User: The target is DNA N-6-adenine-methyltransferase: MDKLTASRISGGNSATGRRKSDFYPTPPEATIALLKYLRLLRCTRIWEPAAGEGDMAAAMRECGYTVYESDITTGTDFLKSNLAETGVKYDWIITNPPFSEAEAFIRRAWRIGKPFAFLLKAQFWNAGKRRQLFEDCTPTLILPLTWRPDFFFKERSEGEKGSPLMDVQWCVWYPKNLHRAGTMYWPLARPNGGK
The starting nanobody, numbered sequentially, is: EVQLQESGGGLVQAGGSLRLSCAASGRTSSIRAMGWFRQAPGKEREFVAEIRLKRGTTYYADSVKGRFTISRDNAKNTVYLQMNSLKPEDTAVYYCAALVKGSIGYDYWGQGTQVTVSS

In silico complex, binder last:
């Protein structure tokens, strides 16, 4: 990863107070790949609590699901809230959490107890602090993407090339499932071809 | 408070075209997305198309991709749904809806406009 690319994706290069590196819209193909694997019932209602500009929520609506979206920038802090307390019925939590808050999001969603899926860096679990998280909130599935999604897809000029930002994986949790034999690892194919 | 008014519905032969309009008024600066939904008799309301207003990004249900186009008037708070190559299964009441800052979903809805596609 070159220095410029790292600067674009790291949280808080500071002095200006901008948080652009925590906000990258999720390319729709990453969302489609998850939903094709999970095959959720058509009536499933999904909460996207870190929606940003709404690209993932809209992609899930394209797939036929009812989606509720929220974001801290629009007044709802996922770490302090639960849509069920407002009377909203939902079945799943699915999002690409801010990279700096990924562990907090996992622990919050685990306490809520709904099934959830988060898009994480492929190396998320390769740190000492993640051992306790894995033991406390054991994921059921780790679903690496077998391609590098273009997180600059809305900003890239036609014909422009750049390095992929990072390898990513979907991690999926069923907090109420007590009959877990271990975490399943299964790579996802890129939907609709392409590289 | 946001108010939405649809227009442009009607009767059209299969293969024909219609253009729906949705004018937004009130606190339109709070609108983050506008969309079109439809409901056929005896069926649940379904998503048709959405435009995110900050960047103009558009999304479509699979059943309408390539035939329908959502767009907005940059000078006004109006969105359009251009419906081409219409089929009898497109017959429904079409609703305009708005998602505003601070809401978790589409909270503002128009009255609906009937689109009927005859064979």
């Amino acid at each position: 990863m070159d220095k410029l690319t790292a600067s674009r994706i790291s949280g808080g290069n500071s002095a200006t107070g901008r948080r652009k590196s925590d906000f990258y819209p999720t390319p729709p193909e990453a969302t489609i790949a998850l939903l094709k694997y999970l095959r959720l019932l058509r009536c499933t209602r999904i909460w996207e609590p870190a929606a940003g500009e709404g690209d993932m929520a809209a992609a899930m609506r394209e797939c036929g699901y009812t989606v509720y979206e929220s974001d801290i920038t629009t007044g709802t802090d996922f770490l302090k809230s639960n849509l069920a307390e407002t009377g909203v019925k939902y079945d799943w939590i699915i999002t690409n959490p801010p990279f700096s808050e990924a562990e907090a999001f996992i622990r919050r969603a685990w306490r809520i107890g709904k099934p959830f899926a988060f898009l994480l860096k492929a190396q998320f679990w390769n740190a000492g602090k993640r051992r306790q998280l894995f033991e406390d909130c054991t994921p059921t599935l780790i679903l690496p993407l077998t391609w590098r999604p273009d997180f600059f897809f809305k900003e890239r000029s036609e014909g422009e090339k750049g390095s992929p930002l990072m390898d990513v994986q979907w991690c999926v949790w069923y907090p109420k499932n007590l009959h877990r034999a271990g975490t399943m690892y299964w790579p996802l194919a890129r939907p609709n071809g392409g590289k | 408070e946001v108010q939405l008014q649809e227009s442009g519905g009607g009767l059209v032969q299969a293969g024909g075209s219609l253009r729906l309009s949705c004018a937004a008024s009130g606190r339109t600066s709070s609108i983050r997305a506008m969309g079109w939904f439809r409901q056929a008799p005896g069926k649940e309301r379904e998503f048709v198309a959405e435009i995110r207003l900050k960047r103009g990004t558009t999304y479509y249900a699979d059943s309408v991709k390539g035939r329908f186009t959502i767009s907005r008037d940059n000078a006004k708070n109006t969105v359009y749904l251009q419906m081409n190559s219409l089929k009898p299964e497109d017959t429904a009441v079409y609703y305009c809806a708005a998602l505003v800052k601070g809401s978790i979903g589409y909270d503002y809805w128009g009255q609906g406009t009937q689109v009927t596609v005859s064979s």

Expert: All structures and effects described here come from computational predictions, and none has been checked by experiment.

User: What does K101G do in the binder's CDR3?

Expert: It is predicted to be harmless, with no real gain. K101 rests against target T74, which glycine only grazes, and binder R32 loses its hydrogen bond to the backbone of target G52. The lysine contact seems dispensable, but the parent sequence stays as it is.

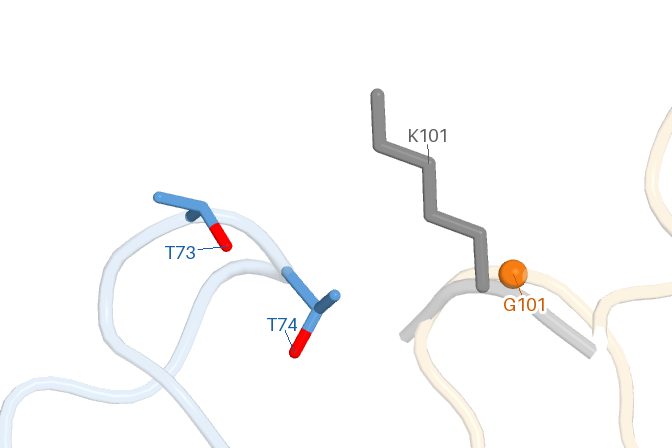
K101G beside target T73 and T74, with the old side chain gray, the new one orange and target residues blue. Each close-up shows one of several predicted models, with close polar atoms joined by dashes; some don't hold up in repeat predictions, and the text doesn't count them.

User: And T57S, in CDR2?

Expert: Predicted affinity is higher. T57 only brushes target D55 and K154, whereas serine hydrogen-bonds to D55. Shedding the methyl group may let the hydroxyl approach that carboxylate. Although binder R55 loses its salt bridge to target E53, this design becomes the parent sequence.

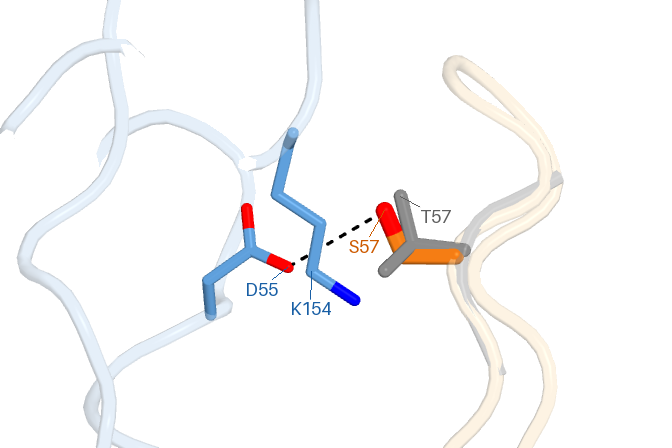
T57S with target D55 and K154, the old binder overlaid on the new pose.

User: What about R52P in the same loop?

Expert: This substitution is expected to hurt badly. Binder R52 hydrogen-bonds to the backbone of target E53, lies against G54 and forms a salt bridge with E69, despite the nearby positive charge of target R61. Proline can supply neither polar interaction, and no reliable binding arrangement emerges. R52 stays.

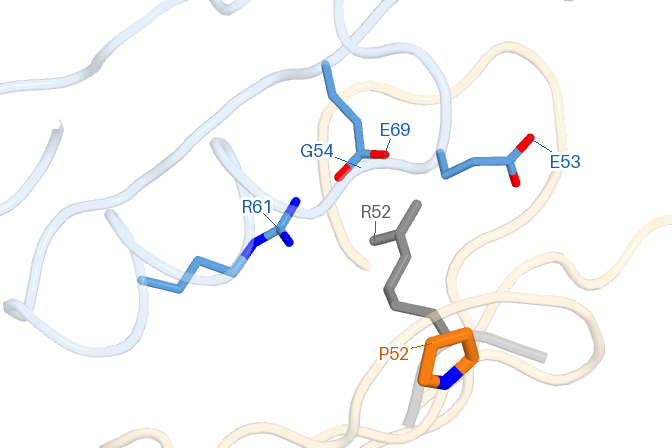
R52P overlaid on the earlier pose, with target E53, G54, R61 and E69.

User: How does I104L fare in CDR3?

Expert: Predicted affinity is essentially unchanged. I104 nestles against target Y68, L83 and V88, while its backbone hydrogen-bonds to that of E69. Leucine keeps all but the V88 contact, so this hydrophobic patch appears to accept either isomer. The parent sequence retains isoleucine.

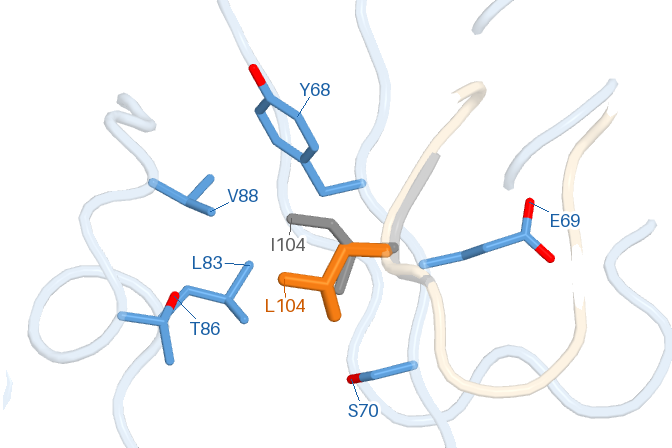
I104L among target Y68, E69, S70, L83, T86 and V88.

User: What happens with R32Y in CDR1?

Expert: It is expected to reduce affinity, so it is dropped. Binder R32 hydrogen-bonds to the backbone of target G52, pairs with E69 and leans on T74. Tyrosine keeps only the T74 contact, the binder shifts, and its K54 no longer lies against target E53. A neutral ring seems a poor replacement for a cation beside this acidic surface.

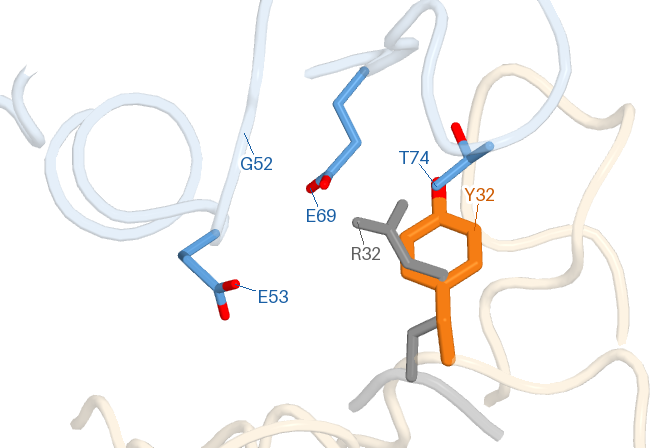
R32Y with target G52, E53, E69 and T74.

User: And E50Q, at the start of CDR2?

Expert: E50Q is predicted to be very harmful. Binder E50 forms a salt bridge with target R61, and with glutamine the complex cannot be modelled with confidence. The two side chains are similar in size, which points to the charge as what matters. It may also offset repulsion between target R61 and binder R52. Glutamate stays.

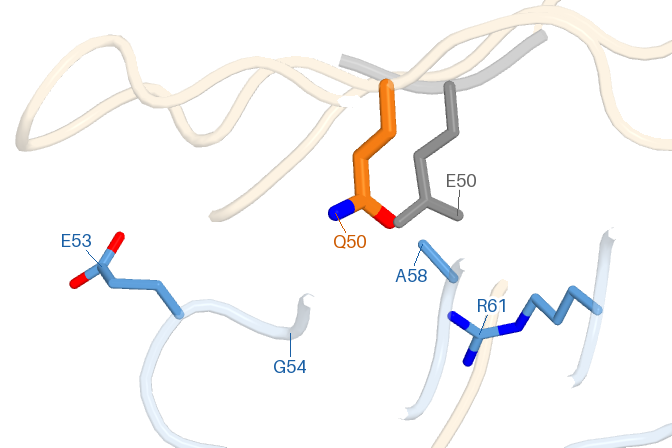
E50Q with target E53, G54, A58 and R61.

User: What does Y59R do?

Expert: Predicted affinity is much lower. This CDR2 tyrosine hydrogen-bonds to target D55 and lies across D55, A58 and E62. Arginine might seem suited to those acids, yet it yields no dependable pose. The ring's fit against the target helix probably matters more than added charge, and Y59 is kept.

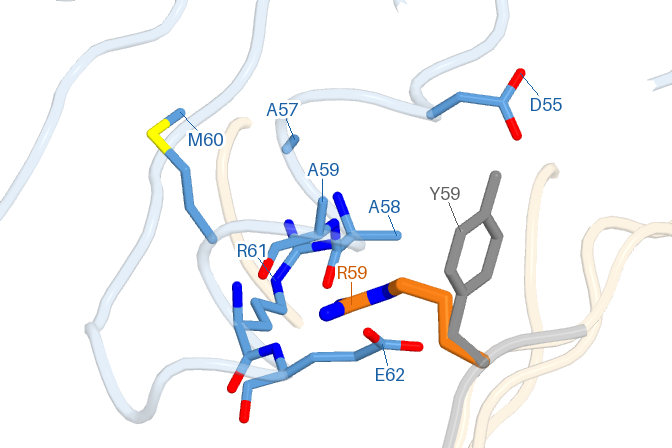
Y59R overlaid on the earlier pose, with target residues including D55, A58, R61 and E62.

User: How about R32N?

Expert: It is expected to hurt severely, and the binder's placement becomes uncertain. Asparagine is neutral and probably too short to reproduce arginine's contacts with target G52, E69 and T74. Together with the tyrosine result, this suggests a need for both reach and positive charge, so R32 remains.

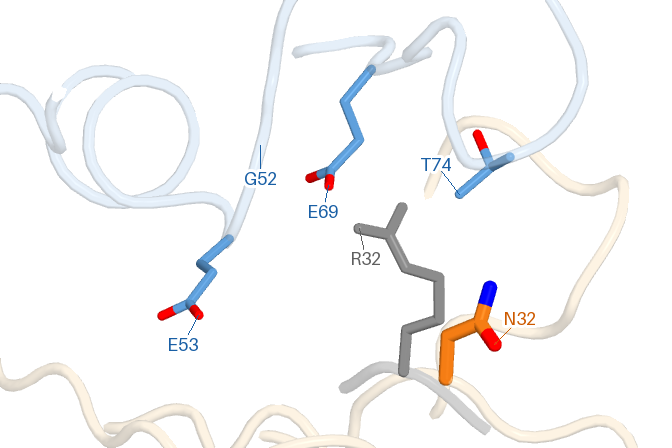
R32N with target G52, E53, E69 and T74.

User: What is the effect of I104W?

Expert: The substitution is predicted to be harmful and is set aside. Isoleucine fits against target Y68, L83 and V88, but tryptophan gives no trustworthy pose. Since leucine is tolerated, the indole may simply be too bulky to sit there while preserving the backbone hydrogen bond to target E69.

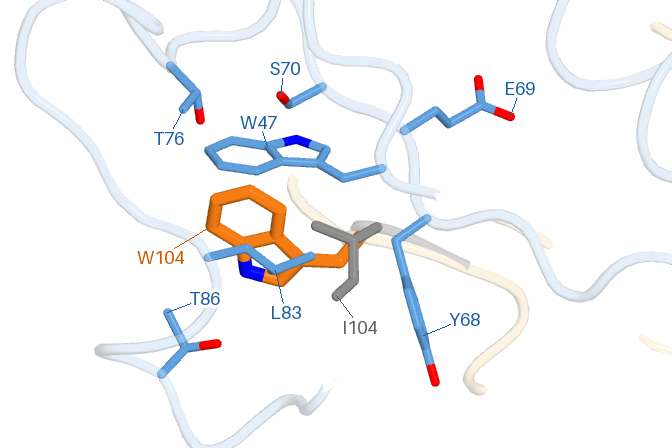
I104W with target residues including Y68, E69 and L83.

User: And R52Y?

Expert: Expected affinity falls sharply, so the parent sequence is unchanged. Tyrosine cannot replace the salt bridge to target E69, and its rigid ring may fit poorly where arginine passes G54 to reach the E53 backbone. Its actual contacts cannot be predicted reliably.

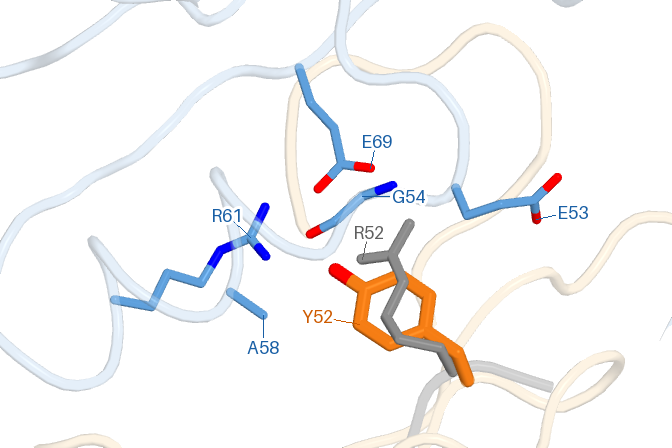
R52Y overlaid on the earlier pose, with target E53, G54, A58, R61 and E69.

User: What about R52K?

Expert: Lysine is also expected to reduce affinity greatly, leaving the pose unresolved. Positive charge alone is apparently insufficient. Arginine's broad guanidinium group can engage target E69 and the E53 backbone together, which lysine's single amine may not manage. R52 is retained.

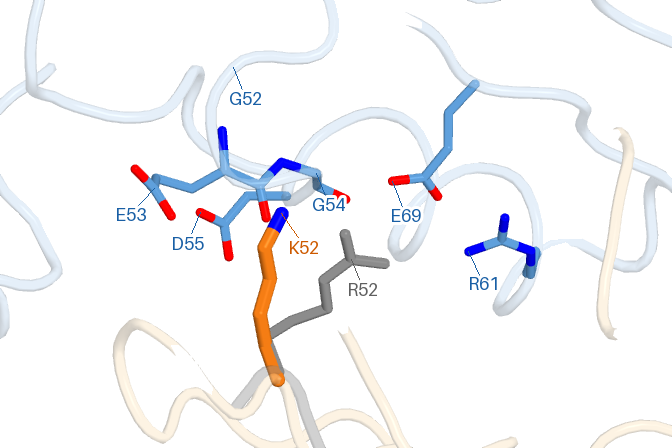
R52K overlaid on the earlier pose, with target residues including E53, G54, R61 and E69.

User: What does G56D do in CDR2?

Expert: It is predicted to be very helpful, and this design becomes the parent sequence. Neither glycine nor aspartate touches the target consistently. Next door, binder R55 gains a hydrogen bond to the backbone of target K154 and loses its salt bridge to E155. Aspartate may influence the loop's shape, but the contacts do not explain so large a gain.

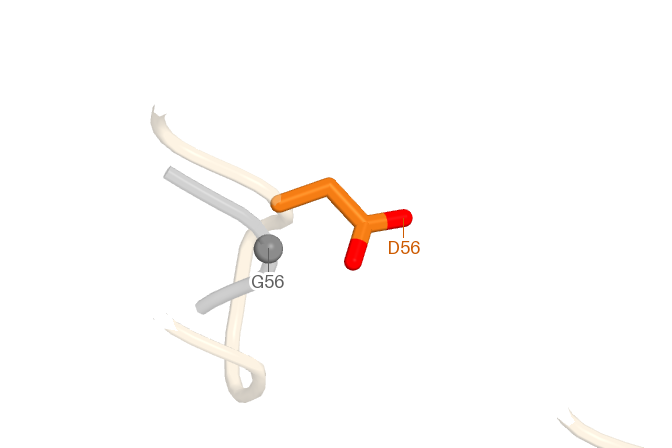
G56D, with no target residue near enough to be drawn.

User: With D56 in place, what does S57T do?

Expert: Predicted affinity is far lower, so serine stays. In this parent sequence S57 only skims target D55 and K154. Threonine settles against K154, while binder R32 gains contact with target T74 and binder Y59 with target D55. These additions do not account for the loss, but both comparisons at this position favor serine, perhaps because a branched side chain crowds the loop.

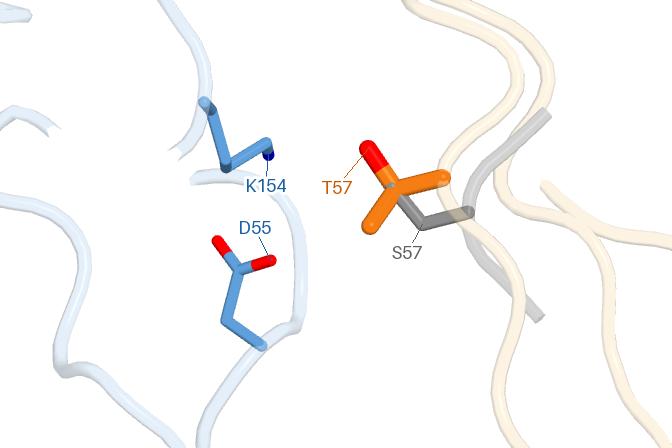
S57T with target D55 and K154.

User: And R52Y in this background?

Expert: It is again expected to hurt badly and is not kept. Arginine still links the target's E53 backbone, G54 and E69, whereas tyrosine produces no convincing complex. D56 does not appear to relieve the dependence on R52.

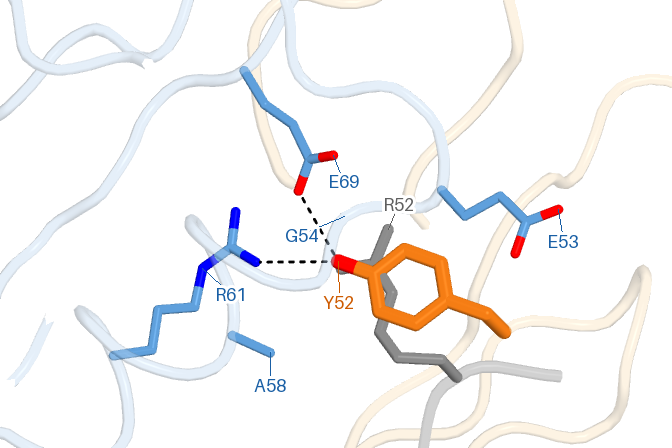
R52Y with target E53, G54, A58, R61 and E69.

User: How does L99I fare in CDR3?

Expert: It is expected to enhance affinity and is carried forward. L99 lies against target E69, while isoleucine only lightly contacts R61 and E69. The gains appear in CDR2: binder R55 recovers its salt bridge to target E155, S57 hydrogen-bonds to target D55, and Y59 rests against that same aspartate. The benefit may therefore be indirect, through how the binder sits.

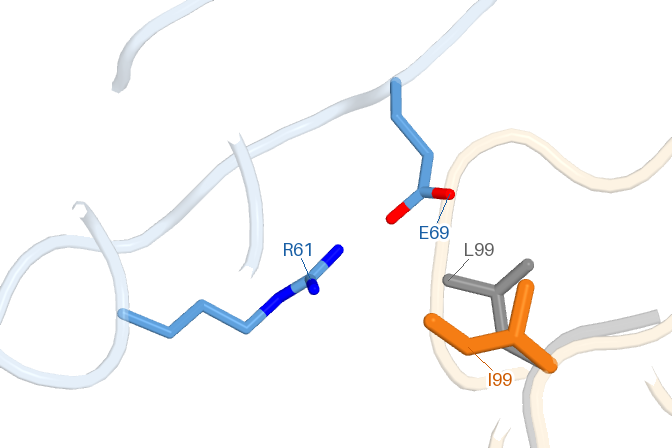
L99I with target R61 and E69.

User: Which design is best overall, and what does this target want from a binder?

Expert: The best design carries T57S+G56D+L99I, with much higher predicted affinity than the start and a confidently modelled interface: EVQLQESGGGLVQAGGSLRLSCAASGRTSSIRAMGWFRQAPGKEREFVAEIRLKRDSTYYADSVKGRFTISRDNAKNTVYLQMNSLKPEDTAVYYCAAIVKGSIGYDYWGQGTQVTVSS

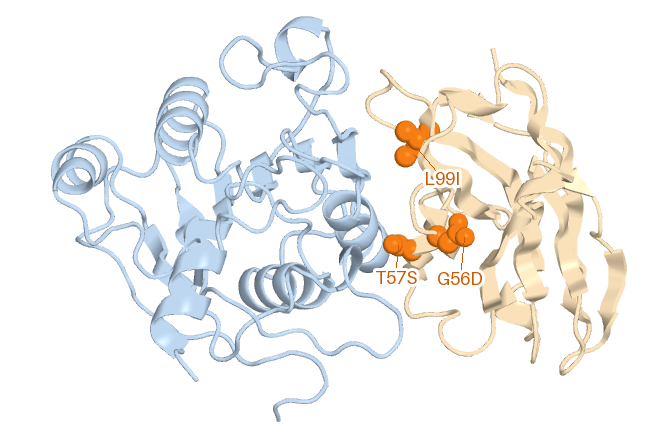
The final complex, target pale blue and binder pale orange, with side chains that differ from the start as orange spheres.

The predictions favor an interface centered on CDR2. It needs arginine at binder position 52 for target E69 and the E53 backbone, a negative charge at 50 for target R61, and tyrosine at 59 against the helix bearing D55, A58 and E62. In CDR1, arginine is preferred at 32, although it keeps only its hydrogen bond to target G52 in the final model. In CDR3, position 104 suits a medium-sized aliphatic side chain against target Y68 and L83. Binder F47, Y60, K65 and Y106 also contact target R61 or E62, but their importance is untested.

Around this core, the models prefer aspartate at binder position 56, a small serine at 57 and isoleucine at 99, while the lysine at 101 appears optional. They argue against replacing R32 or R52, even with lysine at 52, and against neutralizing E50, exchanging Y59 for arginine, branching at 57 or putting tryptophan's bulk at 104.